# Fitting an antibody around a tryptophan on a PAS domain

An exposed tryptophan surrounded by charges poses an awkward chemical problem. A binder that covers its broad, greasy ring also pushes water away from the acids and bases next door, and those groups then need new partners. Our target, a PAS domain S-box protein from Shouchella clausii, presents such a site, and our binder is an antibody Fv. Every structure and binding effect here is a computed prediction and may be mistaken.

Target sequence: MYRIDLHGNIVDLNDKFMQVTGYKQEDALGKSILTYVQPDDHERLRWKLEQVKLTRRAHQCNQVRINHRYGDRVIVNCASVPIIIDNELVGITGYATNITKY

Starting antibody: VH: QVQLQQSGAELVRPGASVTLSCKASGYSLTNYELHWVKQTPVHGLEWIGTIFPSSGTTAYNQKFKGKAILTAGKSSSTAYMELRSLTSEDSAVYYCTGIRNDEDYWGQGTLVTVSA VL: DVVMTQTPLSLPVSLGDQASISCRSSQSLLDDDGDESLHWYLQKPGQSPNLLIYKASNRASGVPDRFSGSGSGTDFTLKISRVEAEDLGVYFCSQLLDYSWTFGGGTKLEIK

A model of the two together, with the target as the first chain:
């Protein structure tokens, strides 16, 4: 589980963040979510996050390669959902499913 | 109702730069992803790049990186494309277009002619 | 880059004929949301392109039901059941997978 603001900066994470990335949650707060994504996947993920904001609907971004702290090969499928309070878009929440195994 | 009005035709010299504009009316530009497309008889339709005016996020066709720069003014509801270091290969009609699900909106096109 | 190949390049017809245009992509156009990212446009003489079909088979607003799109993966077809004079022009297929938008070379629909 991750929560980001409209600028793509991490606001909240659950305990699985360390299992996926090898980094502590408290060290990631306030950083761009793209910090933890391999550069070749930045534009594709950024585009999908813009689609979430623009359409106000959930969007999938599959086979996203992670910048793991120790260089481990980690690949996730991301599902991102808009956070709307009183008809106002305030952020994006979602979760990453680890699909590295085959 | 919803219209994209593009700036007028340009006659420019090689080596110069030009900025084309695309003004939205009848809706907010921030509600769209806005694309720029080049059309020539030889190459047909070529995507130049996309801007999300709400965030300023851009994506470019690799062929046009360094050639085109996309910006947008949210308050003016206007998108811009700067074309740099013009050559005869840049002579074309340029479209802006906003696309949503089951509808699209295209500007009328801007003819750019690069002539010595 | 995803290459889009259209056939035929020119399609002469008589009014009332059925017309069929093929579009083939160099890779699958199924996106991560499960949609076919294949779209058809018509550019009438002297005009901008206009959307006809989105996501392979959905007619855009105001498009008559004589236009239909079909296909999946890499092979797609646009059909016009009864060609009318207002249908003449150049048809383009396109794909917008992962923000990389590319177009087919176009098919000119013209009267014999």

The prefixes H: and L: mark the antibody's heavy and light chains, and unprefixed residues belong to the target. Numbering runs sequentially along each chain. Each step is compared with the parent sequence, the best design up to that point.

## The helix face and its neighbouring strand

In the starting model, the target's helical Trp47 lies against H:His35, H:Thr50, H:Phe52, H:Ala59, L:Leu96 and L:Tyr99. Heavy-chain side chains hydrogen-bond to Glu50 and Gln51, while light-chain aspartates reach Arg44, Lys48 and an adjacent strand.

Step 1 combines H:Ser55Asn and H:Thr57Leu in CDR-H2 with L:Leu96Trp in CDR-L3. For this variant, binding to the target probably deteriorates. The serine and threonine both hydrogen-bond to Glu50, whereas the asparagine only grazes it and the leucine keeps just the contact with Arg46. L:Trp96 meets Trp47 as the leucine did. Leaving Glu50 without those partners is a plausible cost, though the mutations cannot be separated.

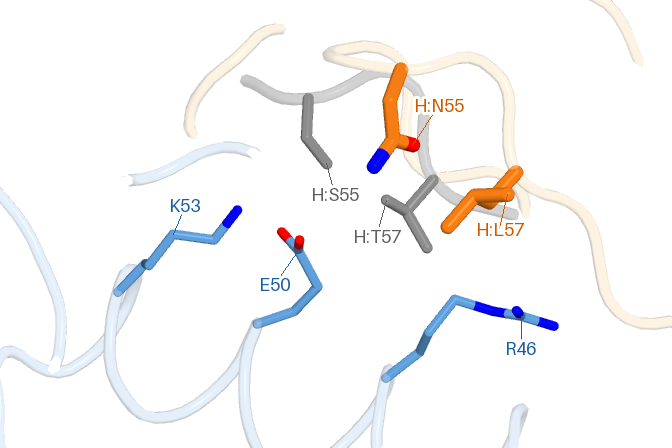
H:Thr57Leu and H:Ser55Asn near Arg46, Glu50 and Lys53, with old side chains in gray, new ones in orange and target residues in blue. Only one of the repeated predictions is pictured each time, with dashes for its possible hydrogen bonds; some don't hold up in repeat predictions, and the text doesn't count them.

Step 2 brings H:Phe52Pro, L:Leu96Phe and L:Tyr99His, and the variant behaves as a severely compromised binder in the model. In the parent sequence all three positions touch Trp47, with H:Phe52 of CDR-H2 also spanning Glu50 and Leu54. The variant has no reliable placement on the target, so its new contacts are unknown.

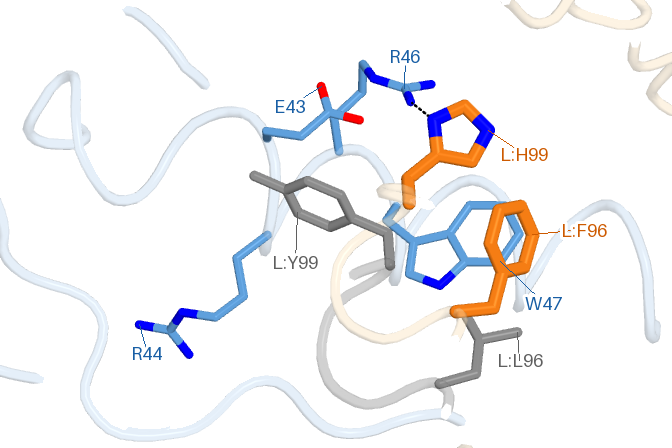
L:Tyr99His and L:Leu96Phe beside Glu43, Arg44, Arg46 and Trp47.

In step 3, H:Phe52Pro with L:Tyr99Phe likely makes a far looser binder. Again the complex is too uncertain to read. Phenylalanine lacks the hydroxyl that L:Tyr99 offers Glu43, but suspicion falls on the proline shared with step 2, which removes a broad ring and constrains the backbone.

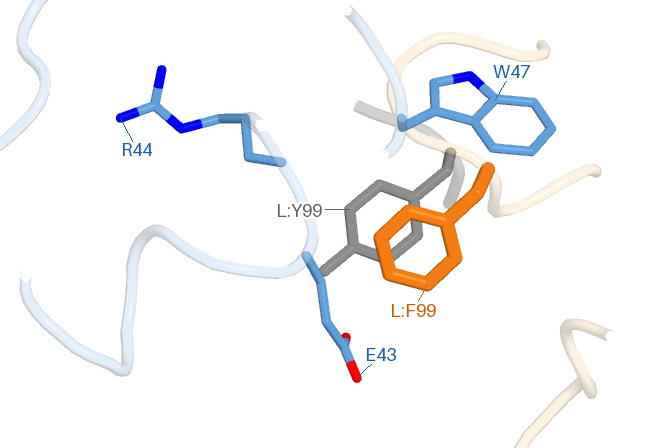
L:Tyr99Phe with Glu43, Arg44 and Trp47.

Step 4 tests H:Ser55Asp alone, and predicted recognition of the target is much poorer. No dependable binding geometry emerges. The serine's hydroxyl can donate a hydrogen bond to Glu50, so replacing it with a carboxylate probably turns an attraction into a repulsion.

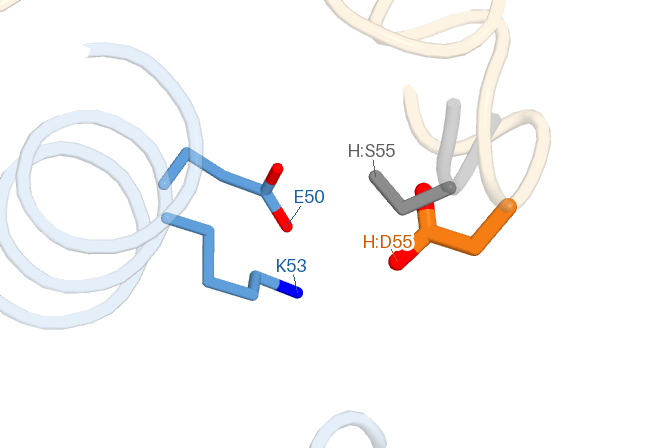
H:Ser55Asp, overlaid on the parent's pose, near Glu50 and Lys53.

Step 5 joins H:Phe52Met, L:Asp33Asn and L:Tyr99Trp. All told, this variant is expected to bind far more weakly. It changes two rings beside Trp47 and neutralizes the CDR-L1 aspartate that pairs with Lys48. Any of these could matter, and the model offers no trustworthy arrangement to distinguish them.

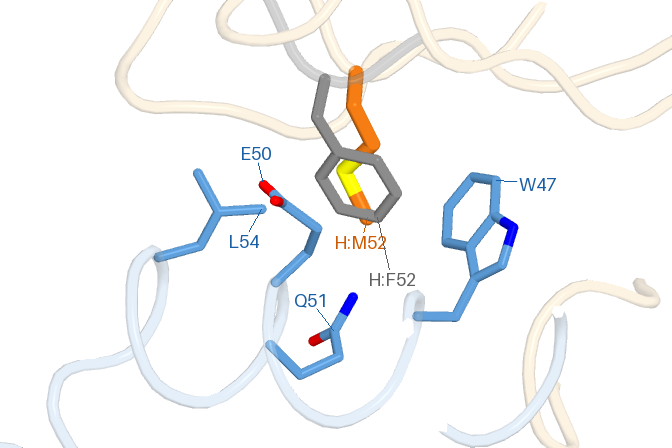
H:Phe52Met against Trp47, Glu50, Gln51 and Leu54.

In step 6, with H:Phe52Trp and L:Asp32Glu, predicted binding worsens sharply. L:Asp32 in CDR-L1 normally forms a salt bridge with Arg44, lies along Gln60, Cys61 and Asn62, and hydrogen-bonds to the Asn62 backbone. Both replacements keep the chemical class but add size. A snug fit may be the issue, although the variant's position is too uncertain to tell.

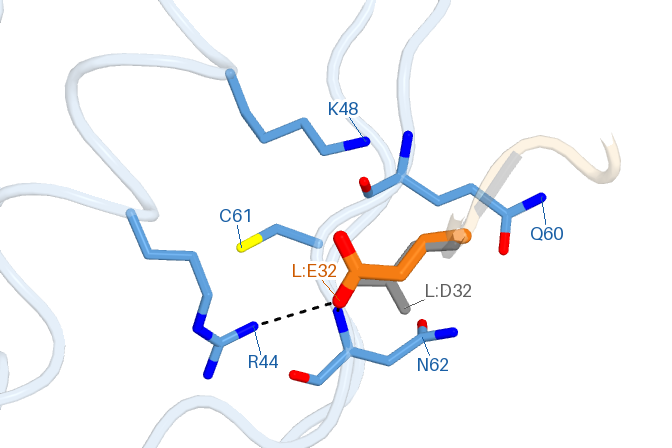
L:Asp32Glu among Arg44, Lys48, Gln60, Cys61 and Asn62.

## The light chain around Glu43 and Arg44

In step 7, for the L:Tyr99Asp variant, binding probably persists about unchanged. The aspartate still touches Glu43 and Trp47, but trades the hydrogen bond to Glu43 for a close approach of like charges. Neighbouring L:Asp98 gains a salt bridge with Lys48, which may offset that cost. The starting sequence remains the parent.

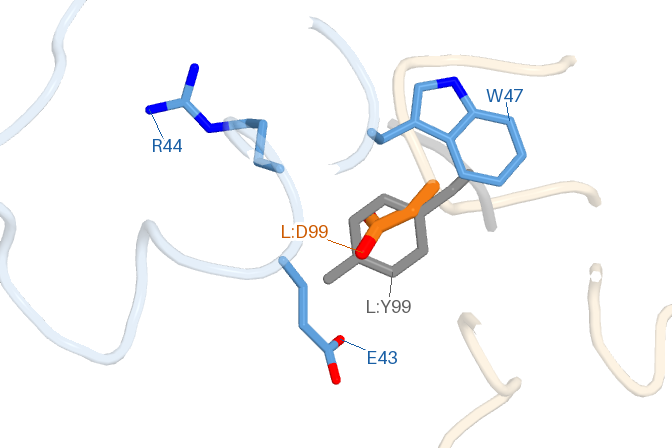
L:Tyr99Asp next to Glu43, Arg44 and Trp47.

Step 8 pairs L:Tyr99His with L:Ser100Thr, and the variant behaves as an improved binder in the model. Histidine keeps the hydrogen bond to Glu43 and the contact with Trp47, and also rests against Arg44. A compact polar ring seems suited to this mixed surface. Neither residue at L:100 steadily touches the target, but an indirect contribution remains possible. Both mutations enter the parent sequence. The histidine also appeared in step 2, so that loss probably arose from its companions.

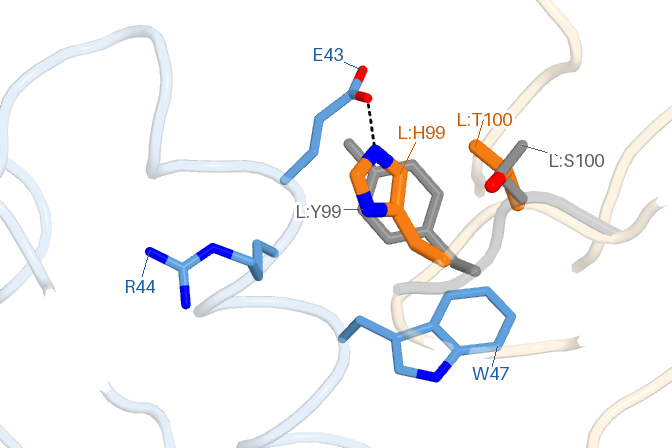
L:Tyr99His and L:Ser100Thr, with Glu43, Arg44 and Trp47.

In step 9, L:Asp32Lys with L:Asp98Trp likely makes a much looser binder. Both aspartates sit by Arg44 in the parent sequence, and the L:Asp98 backbone hydrogen-bonds to Trp47. The variant cannot be placed with confidence. Putting a positive charge and a bulky ring where two acids faced an arginine is a reasonable explanation.

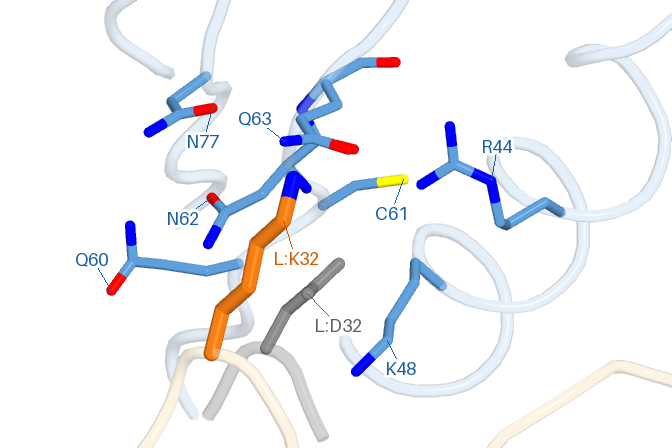
L:Asp32Lys, overlaid on the parent's pose, near Arg44, Lys48 and Gln60 through Gln63.

## The heavy chain from Trp47 to Arg57

Step 10 introduces H:Thr57Phe, and predicted recognition of the target improves over the parent sequence. The threonine's hydrogen bond to Glu50 goes, but the ring keeps contact with Arg46 and Glu50 and extends to Glu43 and Trp47. The antibody's own framework tryptophan, H:Trp47, now meets the target's Trp47, while L:Leu96 and the L:Asp98 backbone lose their contacts with it. Broad coverage of the helix apparently outweighs these losses, and the leucine in step 1 achieved no such reach. The mutation is kept.

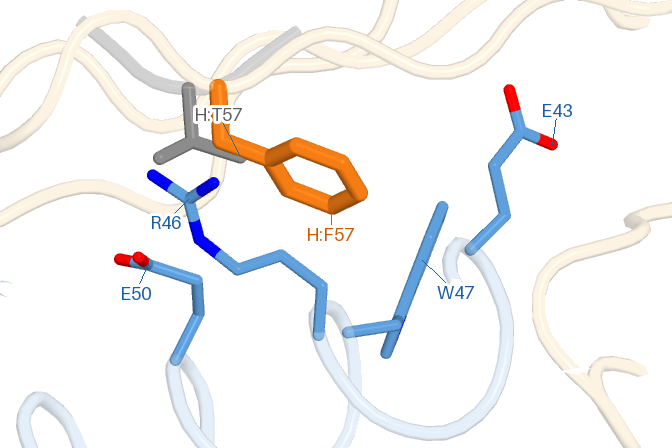
H:Thr57Phe across Glu43, Arg46, Trp47 and Glu50.

Step 11 places H:Asn31Arg in CDR-H1. All told, the variant is predicted to bind about as before. Both side chains merely brush Leu54, so the new charge finds no evident partner. The parent sequence stays.

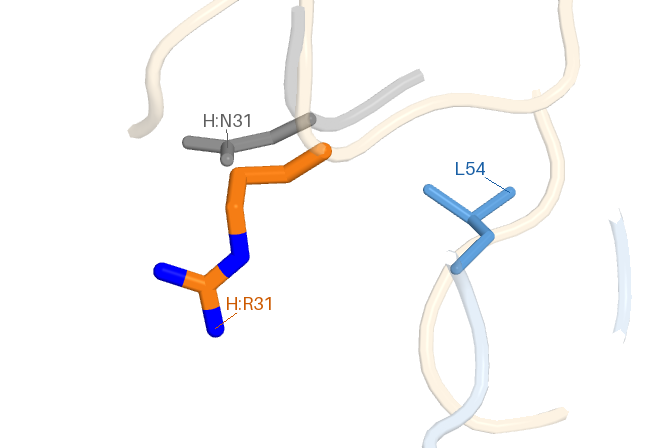
H:Asn31Arg near Leu54.

In step 12, with H:Asn101Leu and H:Asp102Glu in CDR-H3, predicted binding holds. The leucine skims Thr55, where the asparagine had no steady contact. Glutamate preserves the salt bridge that H:Asp102 makes with Arg57 in a target loop, suggesting that either acid can reach. Neither mutation is kept.

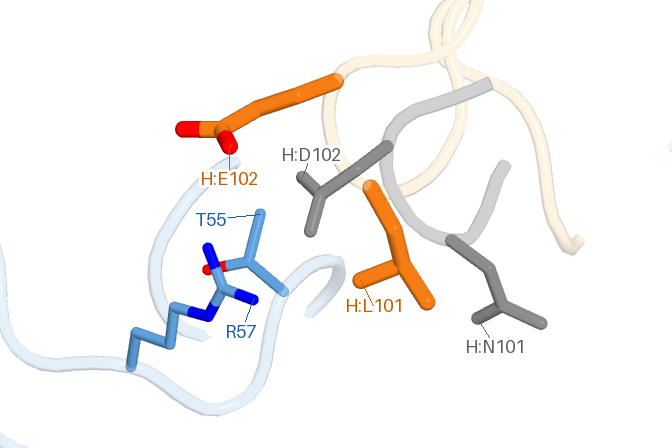
H:Asp102Glu and H:Asn101Leu beside Thr55 and Arg57.

In step 13, for the H:His35Glu variant, binding probably deteriorates. This CDR-H1 histidine lies against the target's Trp47, whereas glutamate hardly reaches it, and the H:Trp47 contact disappears too. A carboxylate seems a poor lining for a pocket that holds an indole ring.

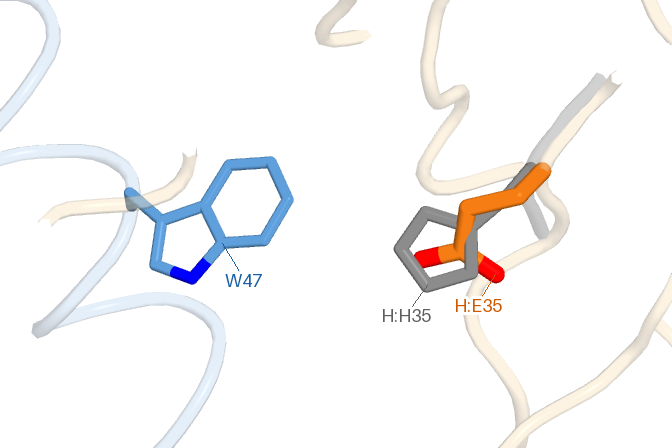
H:His35Glu next to the target's Trp47.

Step 14 combines H:Glu33Phe in CDR-H1 with the reversion H:Phe57Thr, and the variant behaves as a badly compromised binder in the model. H:Phe33 presses against Trp47, Glu50, Gln51 and Leu54, where the glutamate made only light contact, and H:Arg100 reaches Leu54. However, H:Thr57 retains only Arg46, H:Phe52 loses Leu54, and H:Trp47 and H:Ala59 lose the target's tryptophan. The new ring may displace existing contacts, but its effect is mixed with the reversion's.

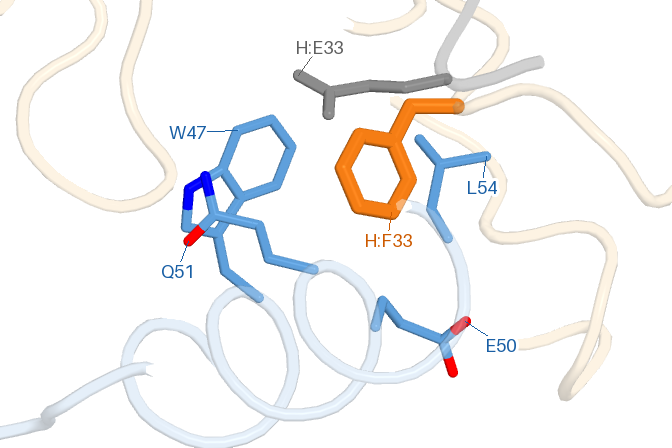
H:Glu33Phe facing Trp47, Glu50, Gln51 and Leu54.

In step 15, H:Asn101Leu alone likely makes the binder neither tighter nor looser. Neither side chain holds a steady target contact, consistent with the neutral result in step 12. The parent sequence is unchanged.

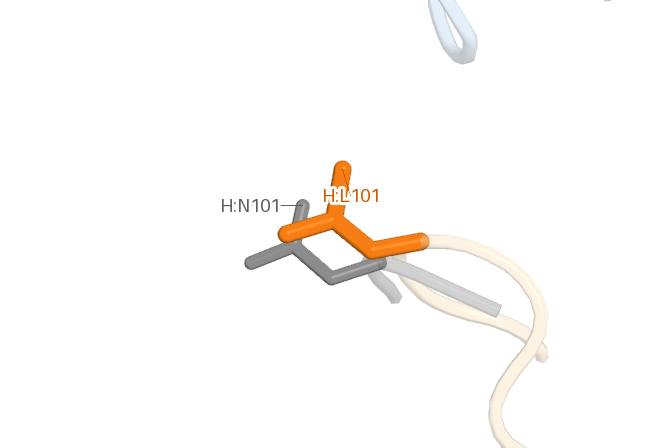
H:Asn101Leu, with no target residue close enough to be drawn.

## The tryptophan pocket and the surrounding loops

Step 16 pairs H:Phe57Thr with L:His99Pro, and predicted recognition is poorer than in the parent sequence. Threonine regains its hydrogen bond to Glu50 but gives up Glu43 and Trp47, and the H:Trp47 contact goes as well. Proline still touches Glu43 and Trp47 but loses Arg44. L:Asp98 shifts from Arg44 to Trp47, and H:Glu33 settles against Leu54. The loss fits step 10 in reverse, though the proline may contribute.

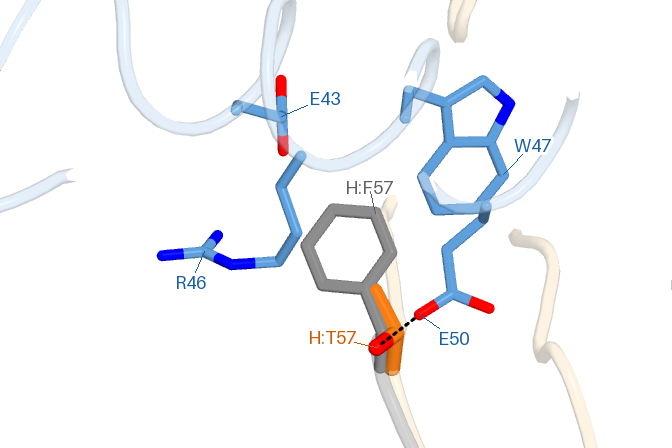
H:Phe57Thr with Glu43, Arg46, Trp47 and Glu50.

Step 17 combines H:Asn31Arg with H:Asn101Glu and H:Asp104Asn in CDR-H3. All told, this variant is predicted to bind more strongly. The contacts do not explain why: H:Arg31 only brushes Leu54, and neither CDR-H3 position steadily touches the target before or after. Since H:Asn31Arg alone was neutral, the gain presumably needs one or both of the others, perhaps through loop shape or charge distribution. All three join the parent sequence.

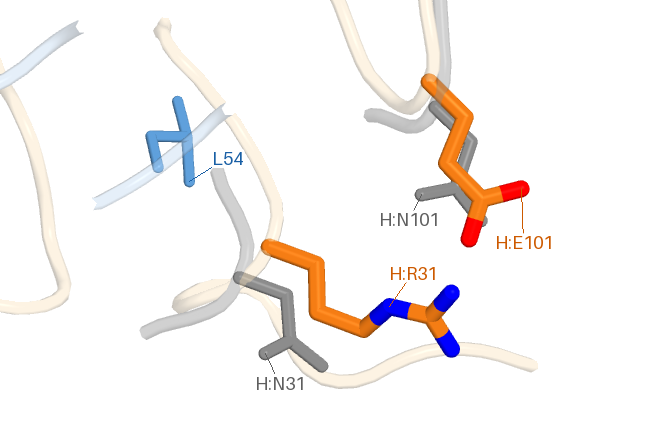
H:Asn31Arg and H:Asn101Glu, with Leu54.

In step 18, with L:Asp33Leu, predicted binding worsens. The aspartate forms a salt bridge with Lys48 and hydrogen-bonds to His59 and the Gln60 backbone. Leucine can do none of this and only grazes Ala58. Next door, L:Asp32 gains a hydrogen bond to the Asn62 side chain but loses its hold on the Asn62 backbone, Cys61 and Arg44. The two aspartates appear to work as a unit, and the mutation is dropped.

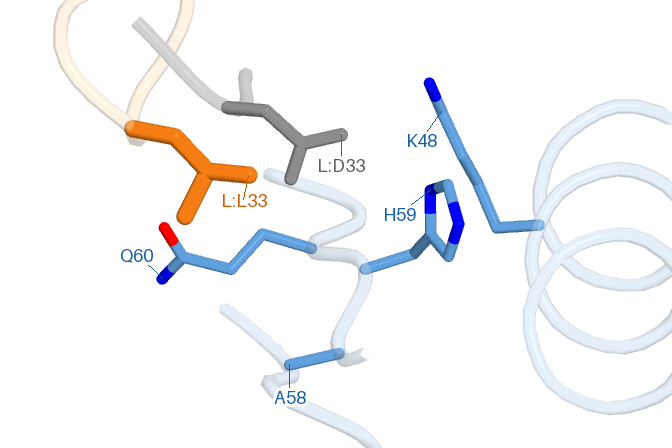
L:Asp33Leu near Lys48, Ala58, His59 and Gln60.

## What this target wants

The best design is the one from step 17, carrying H:Asn31Arg, H:Thr57Phe, H:Asn101Glu, H:Asp104Asn, L:Tyr99His and L:Ser100Thr. It is predicted to bind far better than the starting antibody, and its interface is modelled with confidence.

Final antibody: VH: QVQLQQSGAELVRPGASVTLSCKASGYSLTRYELHWVKQTPVHGLEWIGTIFPSSGFTAYNQKFKGKAILTAGKSSSTAYMELRSLTSEDSAVYYCTGIREDENYWGQGTLVTVSA VL: DVVMTQTPLSLPVSLGDQASISCRSSQSLLDDDGDESLHWYLQKPGQSPNLLIYKASNRASGVPDRFSGSGSGTDFTLKISRVEAEDLGVYFCSQLLDHTWTFGGGTKLEIK

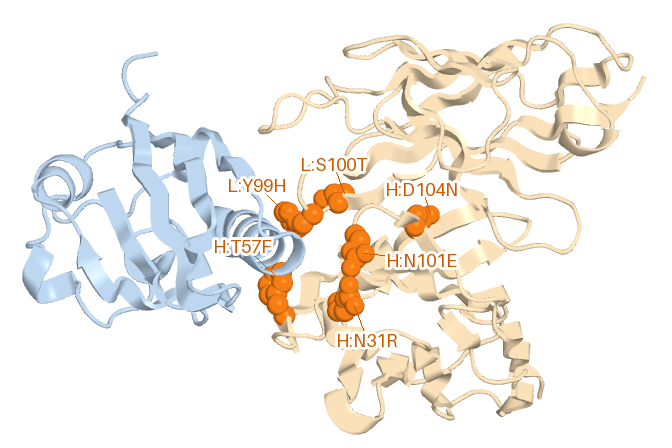
The whole final complex, with the target in pale blue, the antibody in pale orange and side chains that differ from the start as orange spheres.

The predictions favor surrounding the target's Trp47 with rings: H:His35, H:Trp47, H:Phe52, H:Phe57 and L:His99, supported by the small H:Thr50 and H:Ala59. Phenylalanine at H:57 is the one gain traced to a single mutation. L:99 allows some variety, with histidine, alongside L:Thr100, faring best. Every variant replacing H:Phe52 does much worse in the models, though each carries other mutations too.

Around that core, the predictions favor matched polar partners: a small hydroxyl at H:55 for Glu50, H:Glu33 for Gln51, and an acid at H:102 for Arg57. Aspartates at L:32 and L:33 serve Arg44, Lys48 and the strand backbone, with L:Asp98 also lying against Arg44.

The clearest things to avoid are an acid at H:55 or H:35 and a greasy replacement for L:Asp33. Lysine at L:32 and proline at H:52 are suspect on evidence from combinations. The peripheral positions H:31 and H:101 tolerate the changes tried, and the predictions favor H:Arg31, H:Glu101 and H:Asn104 together, for reasons the contacts leave open.